# Designing an antibody Fv against archaeal ribosomal protein eS17

The surface this antibody covers on eS17, an archaeal protein of the small ribosomal subunit, is mostly helical. Lysines and arginines lie among hydrophobic patches, and a short strand offers its backbone for hydrogen bonding.

Target sequence: MGNIRPTFIKRSAIEILKRYPDQFTDDFDENKVMLDRIAEIQSKSLRNKVAGYITRYRHILARKI

Starting Fv: VH: QVQLVQSGAEVKKPGSSVKVSCKASGGTFFNYEISWVRQAPGQGLEWMGWIMGAFGDTNYAQKFQGRVIITADESSNTAYMELNSLKSEDTAVYYCAKLVFFFPWMQYPDNEKDDDIWGQGTMVTVSS VL: DIVLTQTPLSLPVSLGDQASISCRSSQSLLDSDGFIFLHWYLQKPGQSPKLLIYKTSNRDSGVPDRFSGSGSGTDFTLKISRVEAEDLGVYFCSQERFNSPITFGAGTKLELK

Predicted complex (target, then binder):
Amino acid sequence: MGNIRPTFIKRSAIEILKRYPDQFTDDFDENKVMLDRIAEIQSKSLRNKVAGYITRYRHILARKI
Amino acid sequence: QVQLVQSGAEVKKPGSSVKVSCKASGGTFFNYEISWVRQAPGQGLEWMGWIMGAFGDTNYAQKFQGRVIITADESSNTAYMELNSLKSEDTAVYYCAKLVFFFPWMQYPDNEKDDDIWGQGTMVTVSS
Amino acid sequence: DIVLTQTPLSLPVSLGDQASISCRSSQSLLDSDGFIFLHWYLQKPGQSPKLLIYKTSNRDSGVPDRFSGSGSGTDFTLKISRVEAEDLGVYFCSQERFNSPITFGAGTKLELK
Repeated sequence: MGNIRPTFIKRSAIEILKRYPDQFTDDFDENKVMLDRIAEIQSKSLRNKVAGYITRYRHILARKI
Repeated sequence: QVQLVQSGAEVKKPGSSVKVSCKASGGTFFNYEISWVRQAPGQGLEWMGWIMGAFGDTNYAQKFQGRVIITADESSNTAYMELNSLKSEDTAVYYCAKLVFFFPWMQYPDNEKDDDIWGQGTMVTVSS
Repeated sequence: DIVLTQTPLSLPVSLGDQASISCRSSQSLLDSDGFIFLHWYLQKPGQSPKLLIYKTSNRDSGVPDRFSGSGSGTDFTLKISRVEAEDLGVYFCSQERFNSPITFGAGTKLELK
């Protein structure tokens, strides 16, 4: 039940960053709060994984040249 | 806007391989989730797999696992689909597409969805 | 995998007719997570497929309002209130669940009698 593939979690983080490029920070706890405001993810574990990828990917995208 | 331009038609012999290119323009590679979908003559659509361009992650349909390799070159904004051990049954038009993706826990305003974008198709004919 | 069954496979019409195309899924598209997306595509002769209706009932940009989509669970319908010549082609339904592969119906060919 609910076999959510890691690539789907990554796709979700990228989609959120694409739609809200300036709403996230380097702080995981702040990003969890922001994610809860824009999405209604029922699973806390899944929400935390998405927020974690948002935090990491924000760094990668900010350093892209 | 974003456009997908595919390489030209190919004629191949059974047992060989084909590699179709799909060049994207009009955005960063980060935004490209490229699917490959084929259509045999007179038949329906068959999803083969996709690649997440920014990170290179792939997912293949079970039917094609082991025969298909999907890759991407971020610097050229180009994705590739390679199909090995070709048979006559692989004769088809091969499309690359940026299919819509909806994050399931977020509401989208009606006019803020990403475009669904298809390449022009690449005819691959496998004949002896 | 979710199998999508379209009926009819061929739908002969006269211009101005109403048309109705059915798509039935092998599983409910509304699972315990509450999210499943069904889309409709039109492929005109010699062209790539184009998105027509997304998320059951939403028309894509530029799609005329004579097209409407409806349904829930396992049964989904695409309707055309008055068929025009530009509507001829093959209609596909597709499904996207976040935890399964994308699949397509076999298609319904809308053609002149």

Every structure and outcome here comes from prediction, and none from measurement. Numbering is sequential along each chain. Binder residues are marked VH or VL, and unmarked residues belong to the target. The starting Fv is the current lead until a variant outranks it.

## Trial 1

Is the predicted effect of VH p.Met52Ser/p.Asp57Trp/p.Met106Glu on affinity positive, negative, or null?

Negative. In the current lead, VH Met52 lies against Thr7, Lys10 and Arg11, VH Asp57 forms a salt bridge with Lys10, and VH Met106 touches Tyr20. The variant cannot be placed reliably, so lost packing and charge pairing are only plausible explanations.

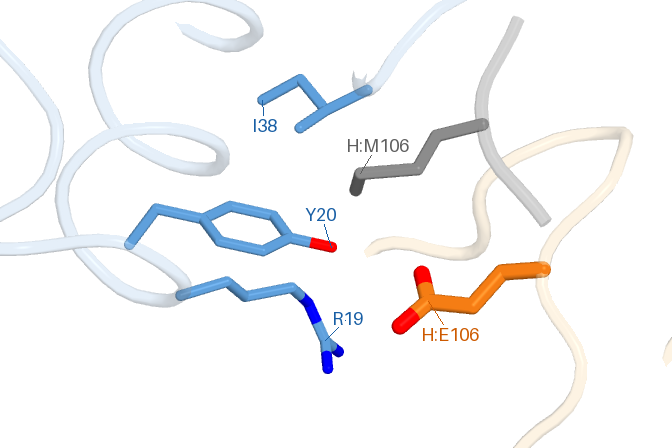
VH p.Met106Glu, overlaid on the earlier pose, with the old side chain gray, the new one orange, and target Arg19, Tyr20 and Ile38 blue. In every panel, a dashed line is a polar contact in that particular model; the description keeps to bonds found in a majority of the models.

## Trial 2

Is the VH p.Asn31Tyr variant predicted to be the better binder here?

Yes, and it becomes the current lead. Asparagine at this CDR-H1 position meets only Lys18, whereas tyrosine also reaches Leu17 and Leu61. Its ring probably covers hydrophobic surface that the short amide leaves exposed.

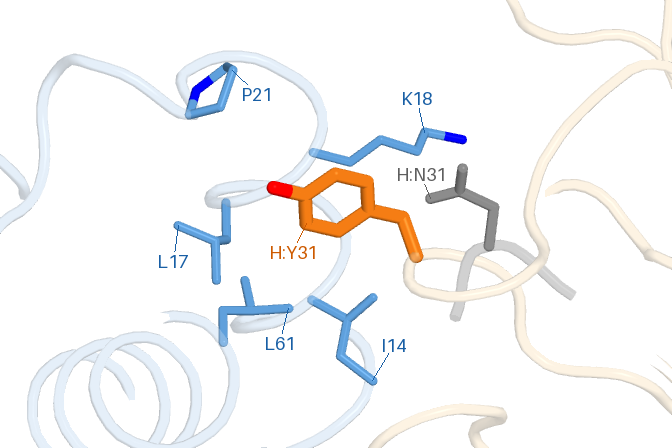
VH p.Asn31Tyr beside target Leu17, Lys18 and Leu61.

## Trial 3

Please excuse the basic question, but what does VH p.Phe103Tyr do to predicted affinity?

It reduces it. This CDR-H3 phenylalanine sits among Ser12, Ile16, Ala39 and Ile41. A hydroxyl may be costly to bury in such nonpolar surroundings, though there is no dependable model of the variant complex to confirm that.

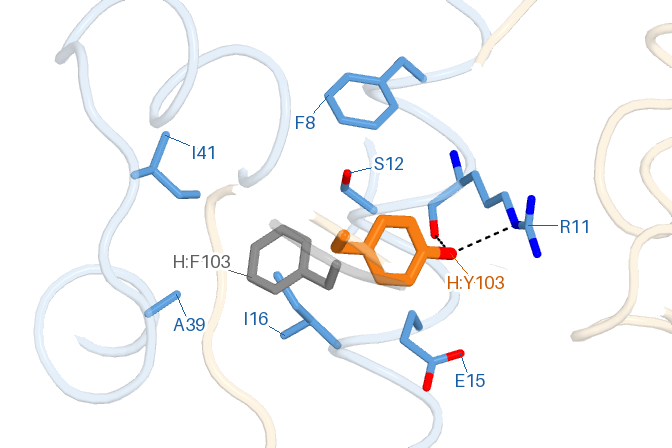
VH p.Phe103Tyr with target Ser12, Ile16, Ala39 and Ile41.

## Trial 4

Someone claims that VH p.Ala54Leu/p.Phe101Gln/p.Gln107Arg is predicted to bind better than the current lead. Agree or disagree?

Agree: it is predicted far better, and all three substitutions carry forward. In CDR-H2, VH Leu54 rests against Lys64, replacing a backbone hydrogen bond. In CDR-H3, VH Gln101 keeps Arg11 but gives up Phe8, Ser12 and Glu15. VH Arg107 pairs its backbone with that of Glu40, where glutamine had no stable contact. Engaging the target's strand may help, but no substitution can be credited separately.

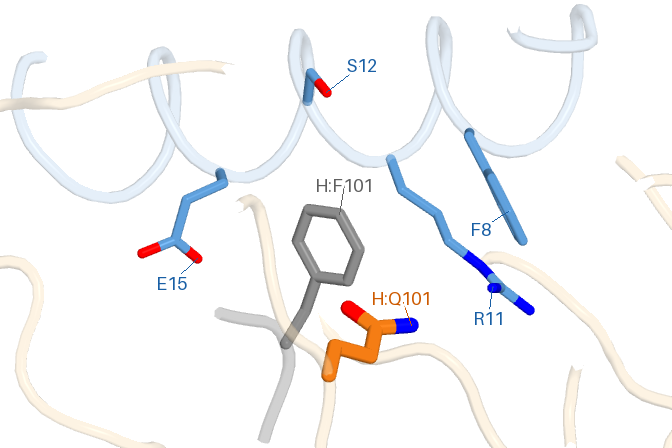
VH p.Phe101Gln with target Phe8, Arg11, Ser12 and Glu15.

## Trial 5

Is the computed effect of VH p.Asp57Ser/p.Pro109Ala/p.Asp110Asn on affinity positive, negative, or null?

Strongly negative. In the current lead, VH Asp57 pairs with Lys10 and hydrogen-bonds to target Tyr57. VH Pro109 touches Ile38, and backbone hydrogen bonds link it to Tyr20 and VH Asp110 to Arg19. Removing two acids near basic residues could hurt, but the variant's placement is too uncertain to tell.

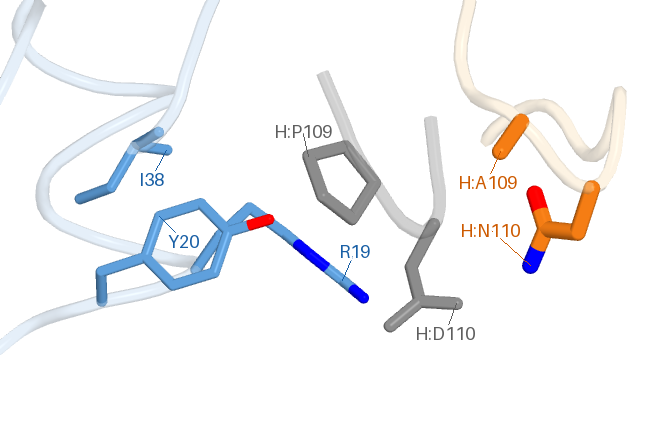
VH p.Pro109Ala/p.Asp110Asn, overlaid on the earlier pose, with target Arg19, Tyr20 and Ile38.

## Trial 6

Is VH p.Trp105Gly/p.Arg107Ser/p.Pro109Lys predicted to be the better binder?

No, it is predicted far worse. Backbone bonds to Gln42 and Glu40 survive, and VH Lys109 adds one to Ile38. Glycine, however, loses the tryptophan's packing against Ile4, Phe8, Gln42 and Leu46, along with its hydrogen bond to Ser12. Uncovering that largely hydrophobic patch is a likely cost, though it is not tested alone.

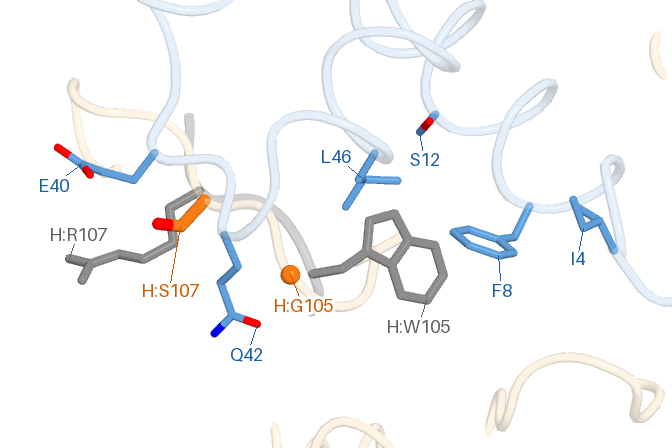
VH p.Trp105Gly/p.Arg107Ser with target Ile4, Phe8, Glu40, Gln42 and Leu46.

## Trial 7

What does VH p.Tyr108Phe/p.Pro109Glu with VL p.Ser32Met do to modelled affinity?

It reduces it. Lacking the hydroxyl, VH Phe108 loses a hydrogen bond to Glu15, while VH Glu109 only grazes Tyr20 and Ile38. VL Met32 in CDR-L1 picks up Met1. A carboxylate may be a poor neighbor for Ile38, but the three effects cannot be separated here.

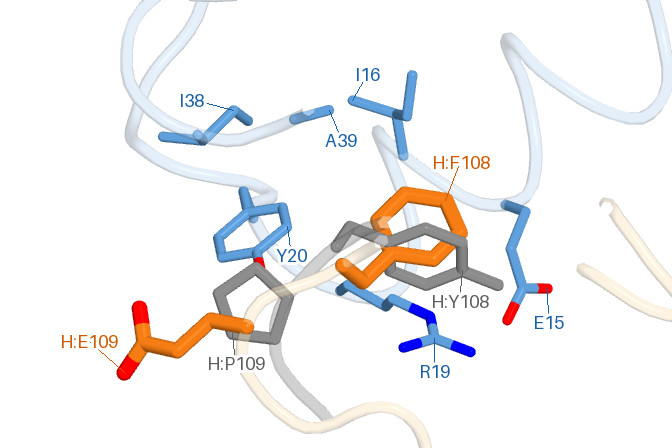
VH p.Tyr108Phe/p.Pro109Glu with target Glu15, Arg19, Tyr20 and Ile38.

## Trial 8

Suppose the claim is that VH p.Phe55Met/p.Met106Val with VL p.Phe98Gly beats the current lead. Agree or disagree?

Disagree; predicted binding is far worse. VH Met55 keeps target Tyr57 and Ile60 but loses Ile14 and Leu61, and VH Val106 keeps Ile16 and Ile41 but loses Ser12 and Glu15. In CDR-L3, VL Gly98 trades contact with Ile4 and Phe8 for a backbone bond to Arg11. Packing thins at all three sites, and which loss matters is unclear.

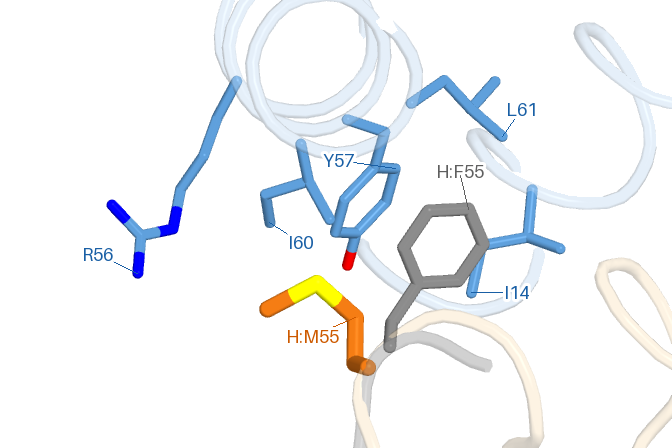
VH p.Phe55Met with target Ile14, Tyr57, Ile60 and Leu61.

## Trial 9

Is the expected effect of VH p.Asp110Glu on affinity positive, negative, or null?

Negative, by a wide margin. The charge is unchanged, yet the backbone bond to Arg19 disappears and neighboring VH Pro109 lets go of Tyr20 and Ile38. This suggests that, with proline beside it, the shorter aspartate supports the loop's shape.

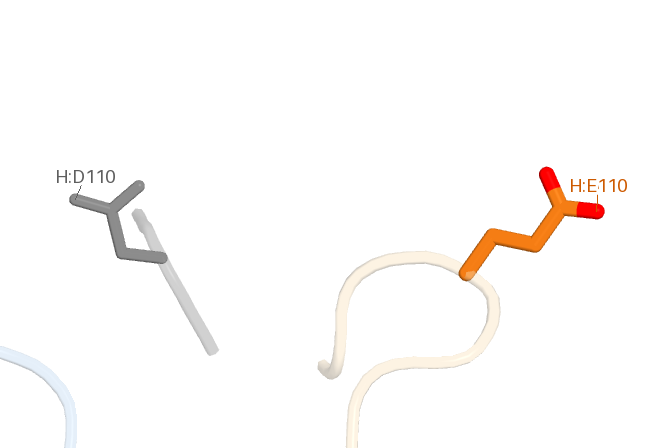
VH p.Asp110Glu, with the earlier binder overlaid on the new pose and no target residue near enough to draw.

## Trial 10

Is VH p.Phe55Ala/p.Tyr108Phe with VL p.Phe98Leu predicted to be the better binder?

No, it is predicted comparable, so the current lead stays. VH Ala55 retains only target Tyr57, but VH Leu54 gains Ile14, Tyr57 and Leu61, perhaps standing in for the missing ring. VH Phe108 still lies against Glu15, Ile16 and Arg19, while VL Leu98 merely brushes the target's N-terminal segment. Neither the VH Tyr108 hydroxyl nor the VL Phe98 ring seems essential in this combination.

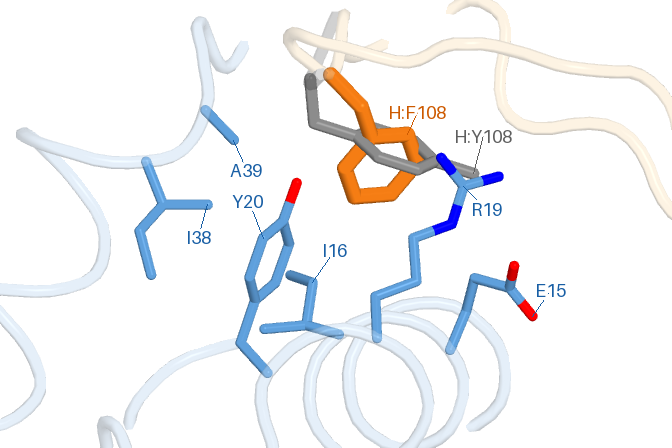
VH p.Tyr108Phe with target Glu15, Ile16 and Arg19.

## Trial 11

A basic question, perhaps, but what does VH p.Asn111Lys do to predicted affinity?

It reduces it sharply. The asparagine has no lasting contact, whereas lysine lies along Arg19 and hydrogen-bonds to it. But the binder shifts: despite gains elsewhere, VH Tyr31 loses Ile14 and Leu17, and VH Phe55 loses Ile60. The new contacts apparently come at the expense of the overall fit.

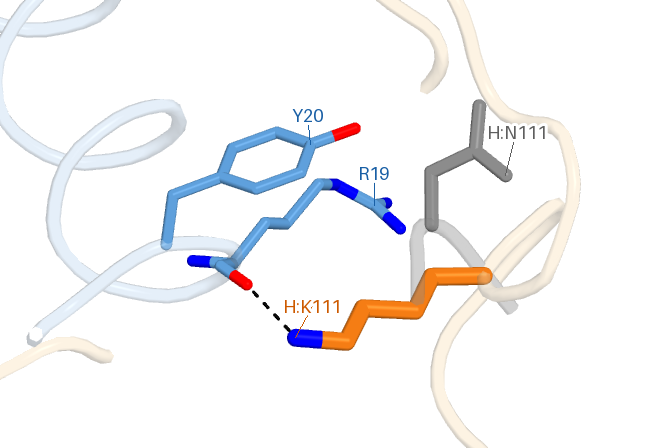
VH p.Asn111Lys near target Arg19 and Tyr20, with the earlier binder overlaid on the new pose.

## Trial 12

Someone claims that VH p.Met52Leu/p.Pro109Ile/p.Asp110Glu outranks the current lead. Agree or disagree?

Agree; it is predicted to bind better and becomes the current lead. VH Leu52 touches Arg11 in place of Thr7, Lys10 and Ile14. VH Ile109 gives up proline's bond to Tyr20, lies along Arg37 to Glu40, and pairs its backbone with that of Ile38. Unlike proline, isoleucine has a backbone NH, and its branched side chain favors extended conformations. That may explain why VH Glu110, which only skims Arg19 and Tyr20, is tolerated here after faring badly alone.

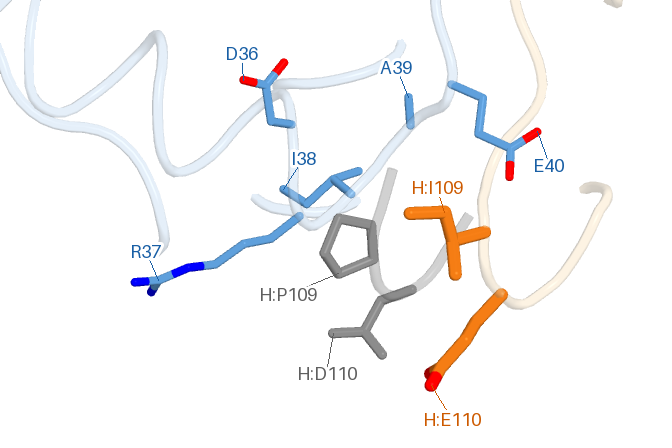
VH p.Pro109Ile/p.Asp110Glu near target Asp36 to Glu40, with the earlier binder overlaid on the new pose.

## Trial 13

Is the predicted effect of VH p.Phe55Ala/p.Asp57Glu/p.Lys113Glu on affinity positive, negative, or null?

Negative. VH Ala55 loses Ile14 and Ile60, while VH Glu57 keeps the Lys10 salt bridge and adds Thr7. VH Glu113 drops lysine's faint contact with Arg19, and VH Asn111 loses its backbone bond there. Since trial 10 tolerates the same alanine, the cost may lie in weaker compensation by its neighbors or in the loosening around Arg19.

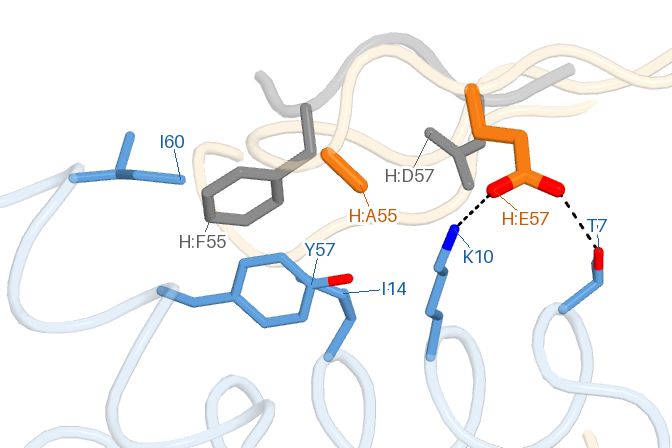
VH p.Phe55Ala/p.Asp57Glu with target Thr7, Lys10, Ile14, Tyr57 and Ile60.

## Trial 14

Is VH p.Phe55Ala/p.Trp105Gly/p.Lys113Glu predicted to be the better binder here?

No, it is predicted worse. VH Ala55 and VH Glu113 shed the same contacts as in trial 13. VH Gly105 keeps the backbone bond to Gln42 but has no side chain to lay against Ile4, Ile9, Leu46 and Val50. That probably hurts, although the other two substitutions also appear in a losing variant that retains the tryptophan.

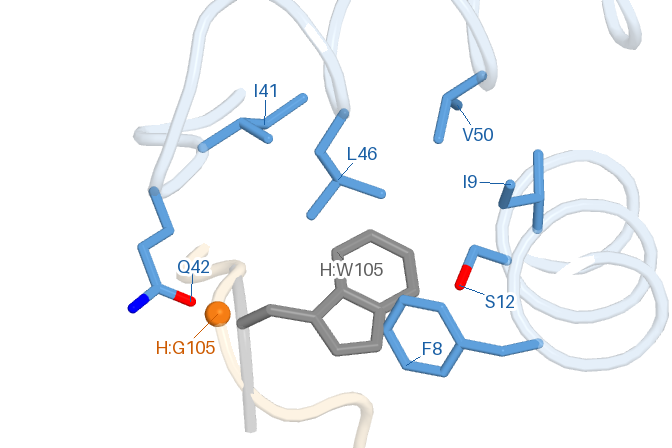
VH p.Trp105Gly with target Ile9, Ser12, Gln42, Leu46 and Val50.

## Trial 15

What does VH p.Tyr108Arg with VL p.Phe98Ile/p.Pro101Glu do to computed affinity?

It reduces it greatly. VH Arg108 leaves Ile16, Arg19 and Tyr20 for the strand, forming a salt bridge with Glu40, and VH Ile109 loses its backbone bond to Ile38. VL Ile98 keeps Phe8 but loses Ile4, and VL position 101 has no stable contact either way. The new charge pair probably cannot repay the lost ring packing and altered strand pairing.

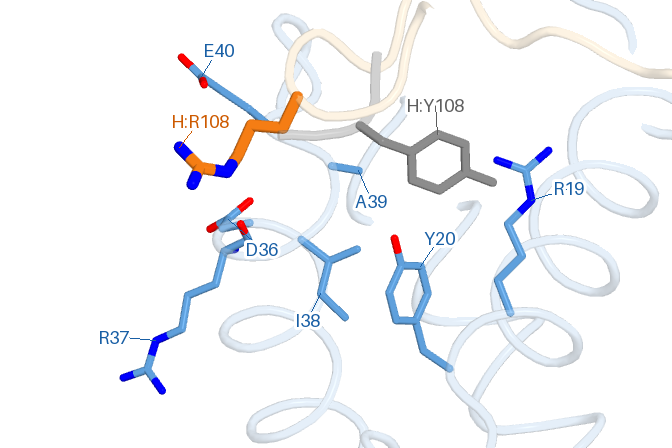
VH p.Tyr108Arg with target Arg19, Tyr20, Ile38 and Glu40.

## Trial 16

Suppose the claim is that VH p.Asp57Glu/p.Tyr108Arg/p.Asn111Lys improves on the current lead. Agree or disagree?

Disagree; it is expected to bind far worse. VH Glu57 still pairs with Lys10, and VH Lys111 engages Arg19 and Tyr20. VH Arg108 exchanges the tyrosine's packing for a backbone bond to Glu40, and VH Ile109 comes away from Ile38. The resemblance to trial 15 casts suspicion on the arginine, though the lysine is also unfavorable alone in trial 11.

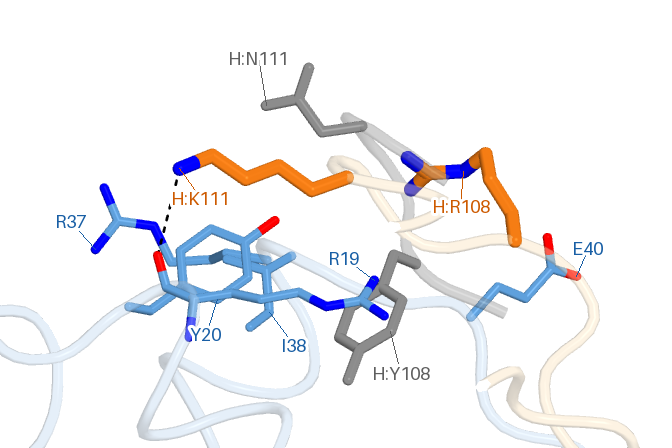
VH p.Tyr108Arg/p.Asn111Lys near target Arg19, Tyr20, Ile38 and Glu40, with the earlier binder overlaid on the new pose.

## Trial 17

Is the modelled effect of VH p.Trp105Ile/p.Tyr108Met with VL p.Asn99Tyr on affinity positive, negative, or null?

Strongly negative. VH Ile105 holds Ile4, Gln42 and Leu46 but no longer reaches Ile9, Ser12 or Val50. VH Met108 loses Ile38, while VL Tyr99 touches Phe8 as asparagine does. Both VH replacements are hydrophobic, which suggests that the size and shape of the aromatic rings matter too.

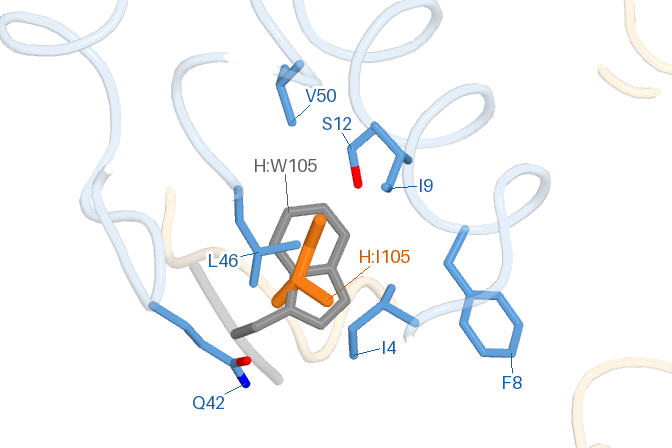
VH p.Trp105Ile with target Ile4, Ile9, Ser12, Leu46 and Val50.

## What the predictions favor

The best design overall comes from trial 12 and is predicted to bind far better than the start, with a confidently modelled interface. It carries VH p.Asn31Tyr/p.Met52Leu/p.Ala54Leu/p.Phe101Gln/p.Gln107Arg/p.Pro109Ile/p.Asp110Glu and an unchanged VL.

Final Fv: VH: QVQLVQSGAEVKKPGSSVKVSCKASGGTFFYYEISWVRQAPGQGLEWMGWILGLFGDTNYAQKFQGRVIITADESSNTAYMELNSLKSEDTAVYYCAKLVQFFPWMRYIENEKDDDIWGQGTMVTVSS VL: DIVLTQTPLSLPVSLGDQASISCRSSQSLLDSDGFIFLHWYLQKPGQSPKLLIYKTSNRDSGVPDRFSGSGSGTDFTLKISRVEAEDLGVYFCSQERFNSPITFGAGTKLELK

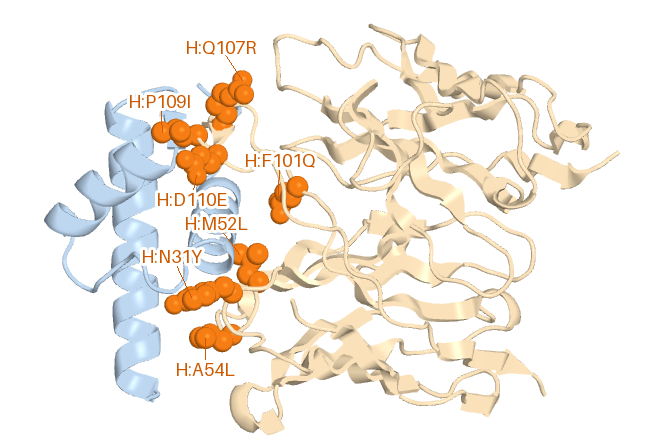
The whole final complex, with the target pale blue, the binder pale orange, and side chains that differ from the start as orange spheres.

The predictions favor a CDR-H3 that runs along the target's strand, with VH positions 105, 107 and 109 bonded backbone to backbone with Gln42, Glu40 and Ile38. Those bonds seem to need the right packing beside them: VH Trp105 against Ile9, Leu46 and Val50, VH Phe103 on the first helix, an aromatic ring at VH 108 over Ile16 and Arg19, and VH Ile109 along Ile38.

Around this core, they favor VH Tyr31 over Leu17 and Leu61, and hydrophobic cover for Ile14 and target Tyr57 from VH 55 or perhaps VH 54. Acids at VH 33, 57, 74 and 114 meet the target's basic residues, though their separate contributions are untested. VL supplies a small patch at Ile4 and Phe8.

The predictions argue against a hydroxyl at VH 103 and lysine at VH 111. On evidence from combined substitutions, they also disfavor smaller residues at VH 105 and arginine at VH 108. Glutamate at VH 110 is best avoided while proline precedes it, as is any new polar contact that pulls the binder off its hydrophobic footing.